Q: The target is Killer suppression protein HigA, from Eubacteriales: MYIIFKDKKLEKTCLNQRRLIQKLGPENGRKMIQRLDSLRAADSLGIMLEFRIGGCHLLKEDRKGTCGLFLEHPYRLIIEPVWDVEPEDISQVNYYEVTVIRVLEVIDYHGN

The starting binder is a nanobody, numbered sequentially: EVQLVESGGGLVQAGGSLRLSCVASGITIKYHKLAWYRQPPGNERDWVATILGSSLKYADSVKGRFTVSRDNAKNTLYLQMNSLEPEDTATYYCWDNYSRIWGQGTLVTVSS

Modelled complex:
Amino acid sequence: MYIIFKDKKLEKTCLNQRRLIQKLGPENGRKMIQRLDSLRAADSLGIMLEFRIGGCHLLKEDRKGTCGLFLEHPYRLIIEPVWDVEPEDISQVNYYEVTVIRVLEVIDYHGN
Amino acid sequence: EVQLVESGGGLVQAGGSLRLSCVASGITIKYHKLAWYRQPPGNERDWVATILGSSLKYADSVKGRFTVSRDNAKNTLYLQMNSLEPEDTATYYCWDNYSRIWGQGTLVTVSS
């Protein structure tokens, strides 16, 4: 898939392996590189979700409409679909139509 | 009915080489986007390499060590793995993007 980033700072960090490792540490940096490689390789978000590539799964509640991928526990990579036309009902979307995603953040996902 | 059958997995010493095969039936692989994925024990499935026509793409972790290829006459996809490391230990899966079919996988164990 085509990957865009929430902002330029995040883009610069994610496109530079040294910056990724400096920002996230060596373990999360290496996992992040693997997740980005898998996201680029997949033709759609539907494939990532169906087969849980990189642990890809839908998020709920305050993060509804986004997806998480696993990094080193408890960290996760948060992404969202980029829609050509914004869906009227997010519960009725076809994720196999999603060919562009936006990287949002890396979070400590202990749950609130 | 589409089937993909991997073979060639086994136990190999670090620094060694192994060649995996994926024999396809029910499709003509010449016209398909094909990939290798791997799943380390207790971990997520990750992308390894893709072949489409003459285009070859590789995950960062395997560049320069792994080579994907195919033999159209035998309807077979290959993964040549050189300079193997313990971190390459995984079940390796063949994937056909068009039919969305996985092989059953072949286990590669790299010992130190």

Where does it sit?

A: Against a largely helical surface including the target's Gln34, Arg35, Asp37, Ile47 and Phe51, with loop residues Asp43, Ile53 and Gly54. The structures and binding changes here are all computed, not measured.

Q: The binder's Ala59 rests against target Asp37, Asn97 hydrogen-bonds to target Asp43, and Arg100 meets target Tyr96. Is Ala59→Ile/Asn97→Thr/Arg100→Gln worth synthesizing if my goal is tighter predicted binding?

A: No, it is predicted to bind far worse. No reliable pose emerges, and no single mutation can be blamed.

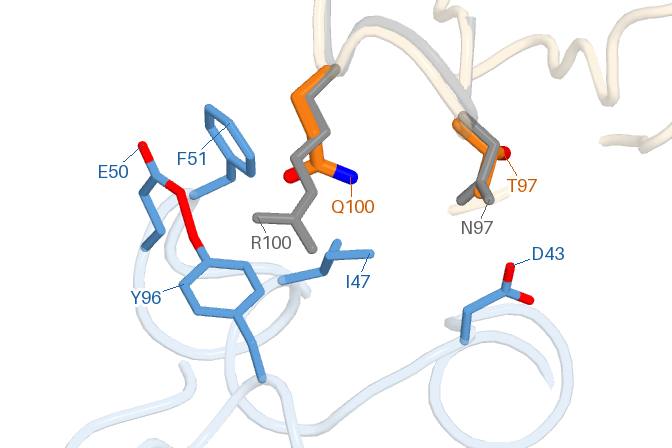
Arg100→Gln/Asn97→Thr overlaid on the parent pose near Asp43 and Tyr96, with old side chains gray, new ones orange and target residues blue. Each close-up shows one of several predicted models, with close polar atoms joined by dashes; the text goes by what most predictions agree on, which may be fewer bonds.

Q: Is predicted binding impaired by Ala59→Tyr/Asn97→Glu/Arg100→His, at those same contacts?

A: Yes, severely, and the modelled placement is uncertain. Glu97 might repel the target's Asp43.

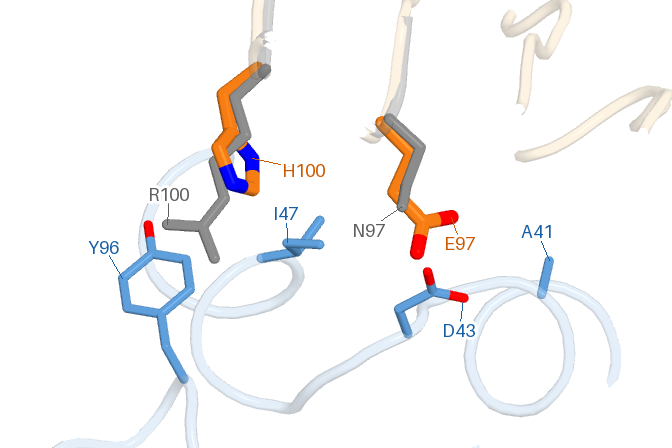
Arg100→His/Asn97→Glu overlaid on the parent pose near target Asp43 and Tyr96.

Q: Binder Lys33 forms a salt bridge with target Asp43, and Trp95 lies against target Ile47 and Phe51. Describe the effect of Lys33→Met/Trp95→Tyr/Asn97→Trp/Arg100→Ile.

A: Predicted affinity falls sharply, with no dependable pose. Removing both polar partners of Asp43 may contribute.

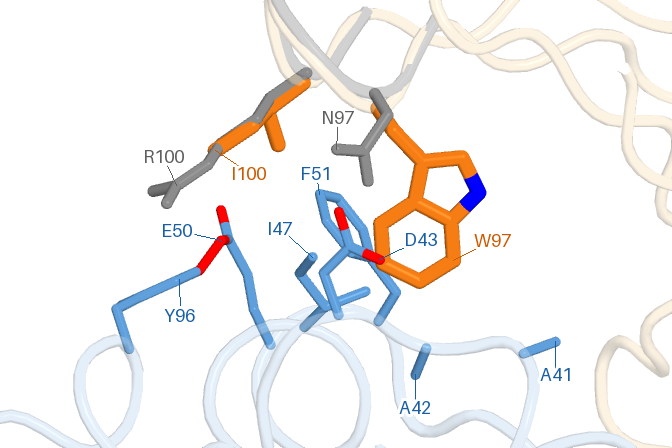
Arg100→Ile/Asn97→Trp overlaid on the parent pose near target Asp43, Ile47 and Phe51.

Q: Binder Leu34, in CDR1, has no steady target contact. Is Leu34→Thr worth making?

A: Likely yes: it is predicted to bind better, and it becomes the parent sequence. Thr34 makes no steady contact either, so the interface doesn't explain the gain.

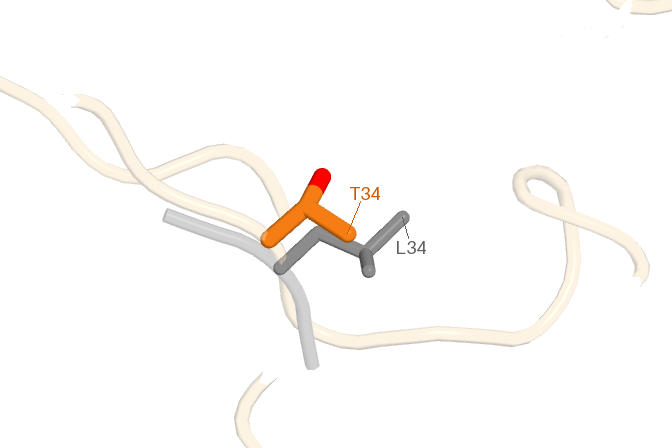
Leu34→Thr, with no target residue close enough to draw.

Q: Binder Lys30, Leu52 and Ser55 lack steady contacts, while Asn97 bonds to target Asp43. Does Lys30→Glu/Leu52→Asp/Ser55→Ile/Asn97→Lys impair modelled binding?

A: Yes, the predicted loss is large. With the complex poorly defined, the cause is unclear.

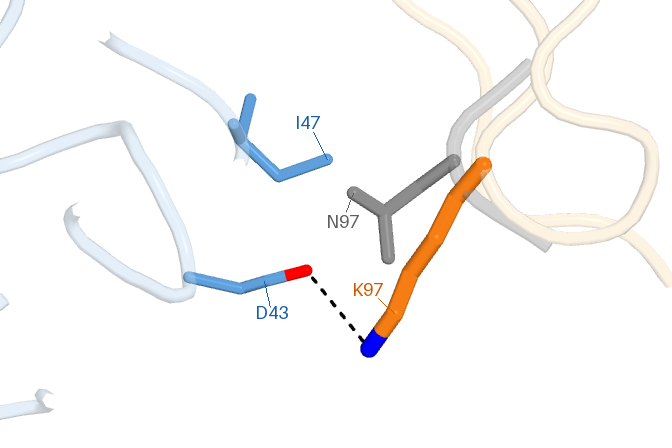
Asn97→Lys near target Asp43 and Ile47.

Q: What happens with Lys57→Arg, at a CDR2 position lacking steady contact?

A: Predicted affinity holds steady, and the parent sequence stays. Arg57 only grazes the target's Arg40 and Ala41, apparently too lightly to matter.

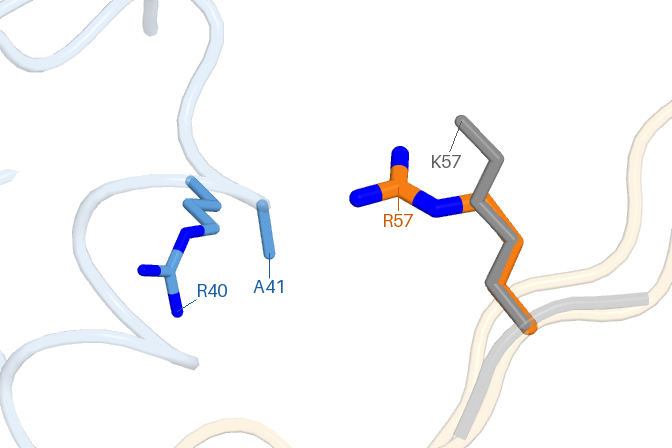
Lys57→Arg near target Arg40 and Ala41.

Q: Is Thr34→Leu/Leu52→Asp/Lys57→Asp/Asn97→Lys worth synthesizing? Only Asn97 has a steady partner, target Asp43.

A: No, it is expected to bind far worse. Lys97 forms a salt bridge with Asp43, and binder Arg100 gains one with target Glu50. However, binder Asp46 and Trp47 lose contacts with target Gln34, while binder Asp60 leaves target Ile33 and approaches the like-charged Asp37. Those framework changes, or giving up Thr34, may outweigh the new bridges.

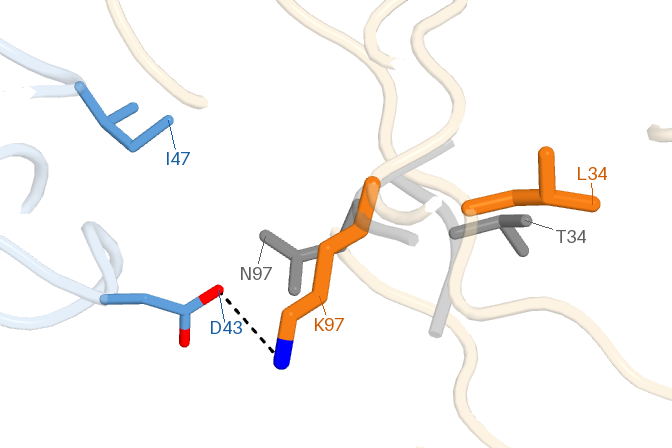
Asn97→Lys/Thr34→Leu, with target Asp43 and Ile47.

Q: Binder Lys33 and Asn97 hold target Asp43, Ala59 meets Asp37, and Trp95 meets Phe51. Is computed binding impaired by Lys33→Arg/Ala59→Glu/Trp95→Phe/Asn97→Asp?

A: Yes, heavily, in the prediction, and no trustworthy pose appears. Both new acids replace neighbors of target aspartates, so repulsion is plausible.

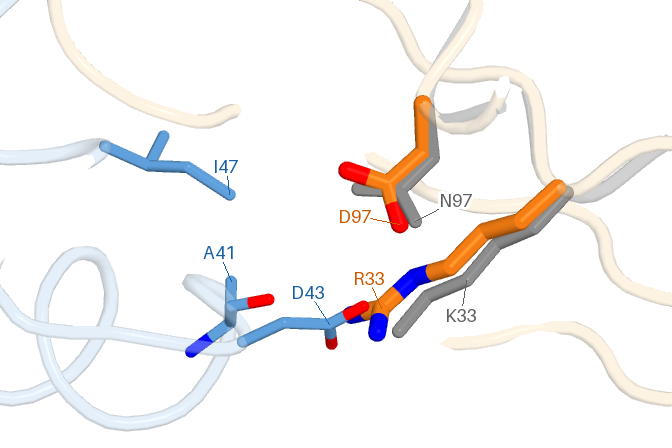
Lys33→Arg/Asn97→Asp overlaid on the parent pose near target Ala41 and Asp43.

Q: Describe Lys33→Arg alone, at the salt bridge to target Asp43.

A: Predicted affinity falls steeply. Arg33 keeps the bridge, and binder Arg100 gains contact with target Ile47, so the contacts don't explain it. Arginine's broader tip may fit less well.

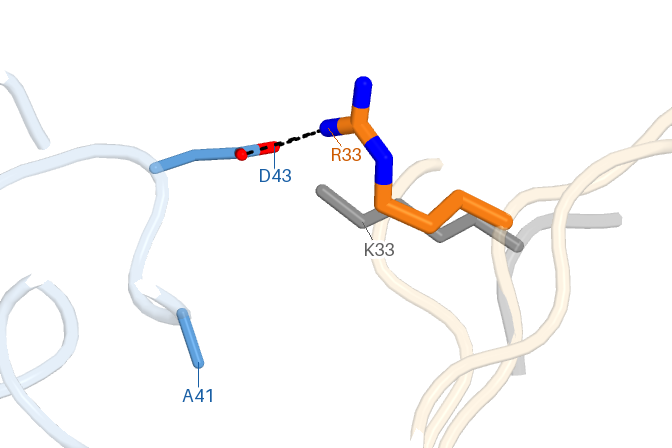
Lys33→Arg beside target Ala41 and Asp43.

Q: Is Asn97→Asp alone worth making, at the hydrogen bond to target Asp43?

A: No, far weaker binding is expected, with no credible pose. The shape hardly changes, but a hydrogen-bond donor becomes a negative charge that probably repels Asp43.

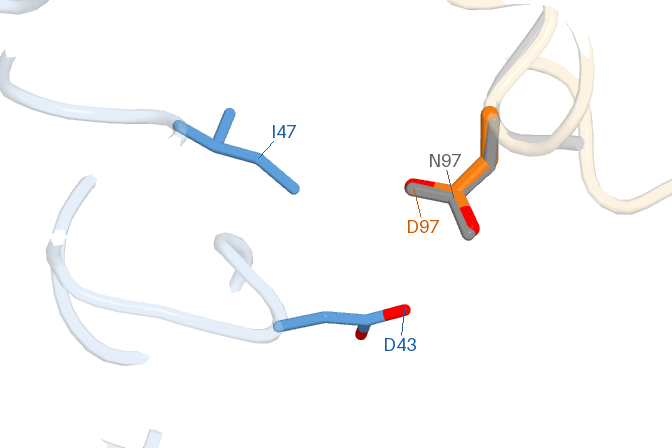
Asn97→Asp overlaid on the parent pose near target Asp43 and Ile47.

Q: Does Lys30→Glu/Ser55→Ile/Asn97→Ser/Tyr98→Thr impair modelled binding? Again, only Asn97 has a steady contact, with target Asp43.

A: Yes, predicted binding is weaker. Ser97 keeps the hydrogen bond, and the other new residues make no steady contact. Binder Asp46 even gains a bond to target Ser38, leaving the loss unexplained.

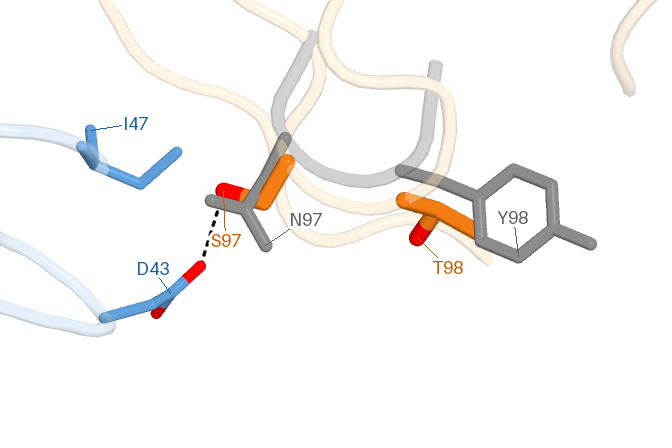
Asn97→Ser/Tyr98→Thr near target Asp43 and Ile47.

Q: Binder Leu52 has no steady partner, Asn97 bonds to target Asp43, and Arg100 touches target Tyr96. Describe Leu52→Asp/Asn97→Ser/Arg100→Lys.

A: Predicted affinity rises, making this the parent sequence. Ser97 bonds to Asp43, Asp52 has no steady contact, and both Lys100 and binder Trp95 now lean on target Ile47. Better coverage of that hydrophobic side chain may help, though no mutation is isolated.

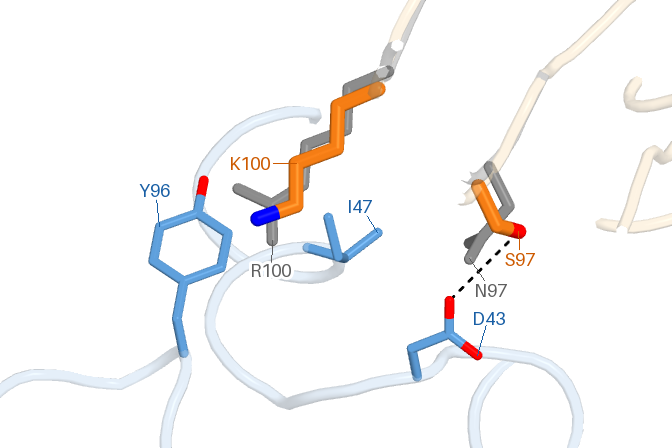
Arg100→Lys/Asn97→Ser near target Asp43, Ile47 and Tyr96.

Q: Binder Ala59 brushes target Gln34 and Asp37, Trp95 covers Ile47 and Phe51, and Ser97 bonds to Asp43. Is Ala59→Ile/Trp95→Leu/Ser97→Gly worth synthesizing?

A: No, its computed binding is far worse. Ile59 still only brushes its neighbors, Leu95 loses steady contact, and Gly97 has no hydroxyl for Asp43. Binder Trp47 also loses its backbone bond to target Gln34, and binder Asp60 lets go of Gln17 and Ile33. The damage seems spread across the interface.

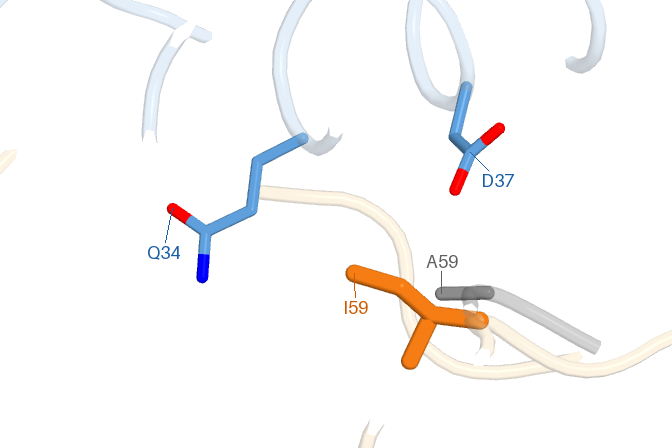
Ala59→Ile beside target Gln34 and Asp37.

Q: Binder Lys33 and Ser97 hold target Asp43, and Lys100 touches Ile47. Is predicted binding impaired by Lys33→Gln/Ser97→Thr/Lys100→Gln?

A: Yes, greatly, as modelled, with the pose left unresolved. Losing the positive charge beside Asp43 is one possible cause.

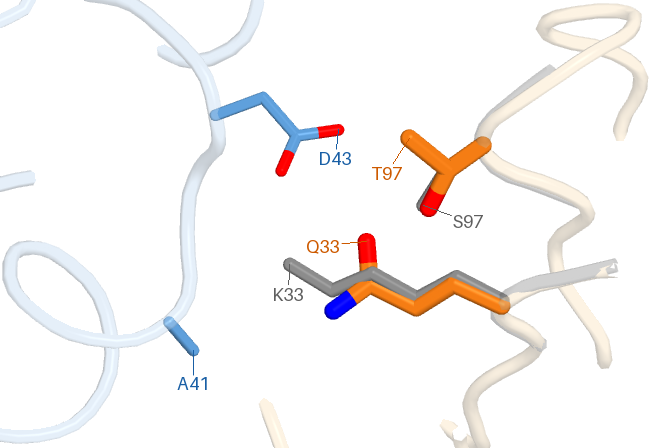
Lys33→Gln/Ser97→Thr overlaid on the parent pose near target Ala41 and Asp43.

Q: Describe Ile29→Leu, at a CDR1 position without steady contact.

A: Predicted affinity is about the same, so the parent sequence stands. Leu29 makes no steady contact either, which may be why this conservative swap passes unnoticed.

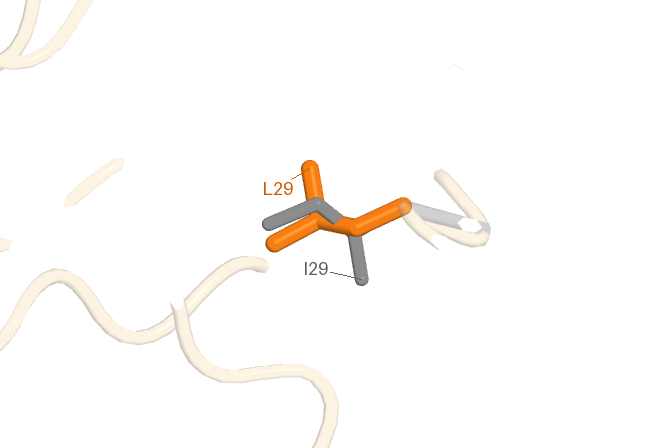
Ile29→Leu, with no target residue close enough to draw.

Q: Is Ile29→Leu/Ser54→Glu/Lys57→Arg/Trp95→Phe worth making? Only Trp95 has steady contacts, with target Ile47 and Phe51.

A: Likely yes: it is expected to bind better, and it is carried forward. Phe95 keeps Phe51 but not Ile47, Arg57 skims target Arg40 and Ala41, and Leu29 and Glu54 have no steady partners. Binder Ser97 loses its bond to Asp43, so the contacts offer no clear explanation. Leu29 and Arg57 each looked neutral alone, which hints at Phe95, Glu54 or the combination.

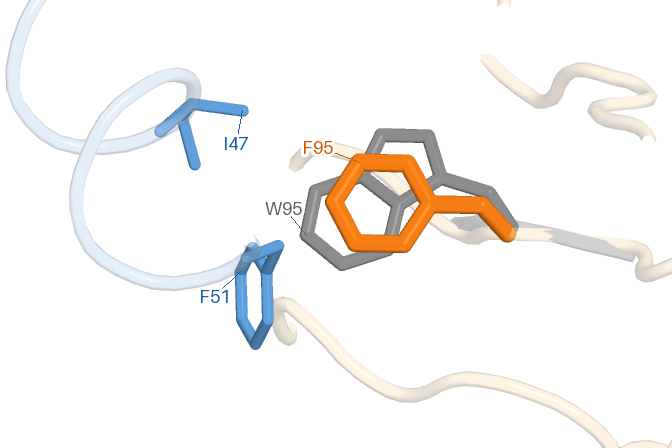
Trp95→Phe beside target Ile47 and Phe51.

Q: Which design is best overall?

A: That last one, with far better predicted binding than the start and a confidently modelled interface. It carries Ile29→Leu/Leu34→Thr/Leu52→Asp/Ser54→Glu/Lys57→Arg/Trp95→Phe/Asn97→Ser/Arg100→Lys.

Its sequence is: EVQLVESGGGLVQAGGSLRLSCVASGITLKYHKTAWYRQPPGNERDWVATIDGESLRYADSVKGRFTVSRDNAKNTLYLQMNSLEPEDTATYYCFDSYSKIWGQGTLVTVSS

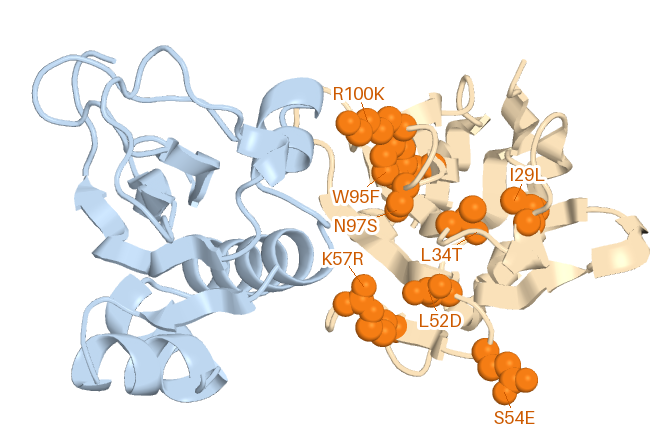
The final complex, with the target pale blue, the binder pale orange and the changed side chains as orange spheres.

Q: What does this target want from a binder?

A: The predictions favor a broad framework contact, although those positions were never mutated. Acidic Glu44 and Asp46 pair with the target's Arg35, and Glu44 also with Lys31. Binder Tyr37 meets target Ile53, Arg45 bonds backbone to backbone with Gly54, Trp47 lies over Asp37, Ser38 and Ala41, and Asp60 bonds to Gln17.

For target Asp43, they favor lysine at binder position 33 and a small, neutral, polar residue such as serine at 97, though its hydrogen bond is not essential. Around target Ile47, Phe51 and Tyr96, they favor aromatic Phe95 and Trp102 alongside the long side chain of Lys100. Threonine at binder position 34 helps without steady contact.

They disfavor arginine at 33 and aspartate at 97, each costly alone. Replacing Ala59, putting leucine at 95 or neutralizing Lys33 also fares badly, but only combinations support those warnings.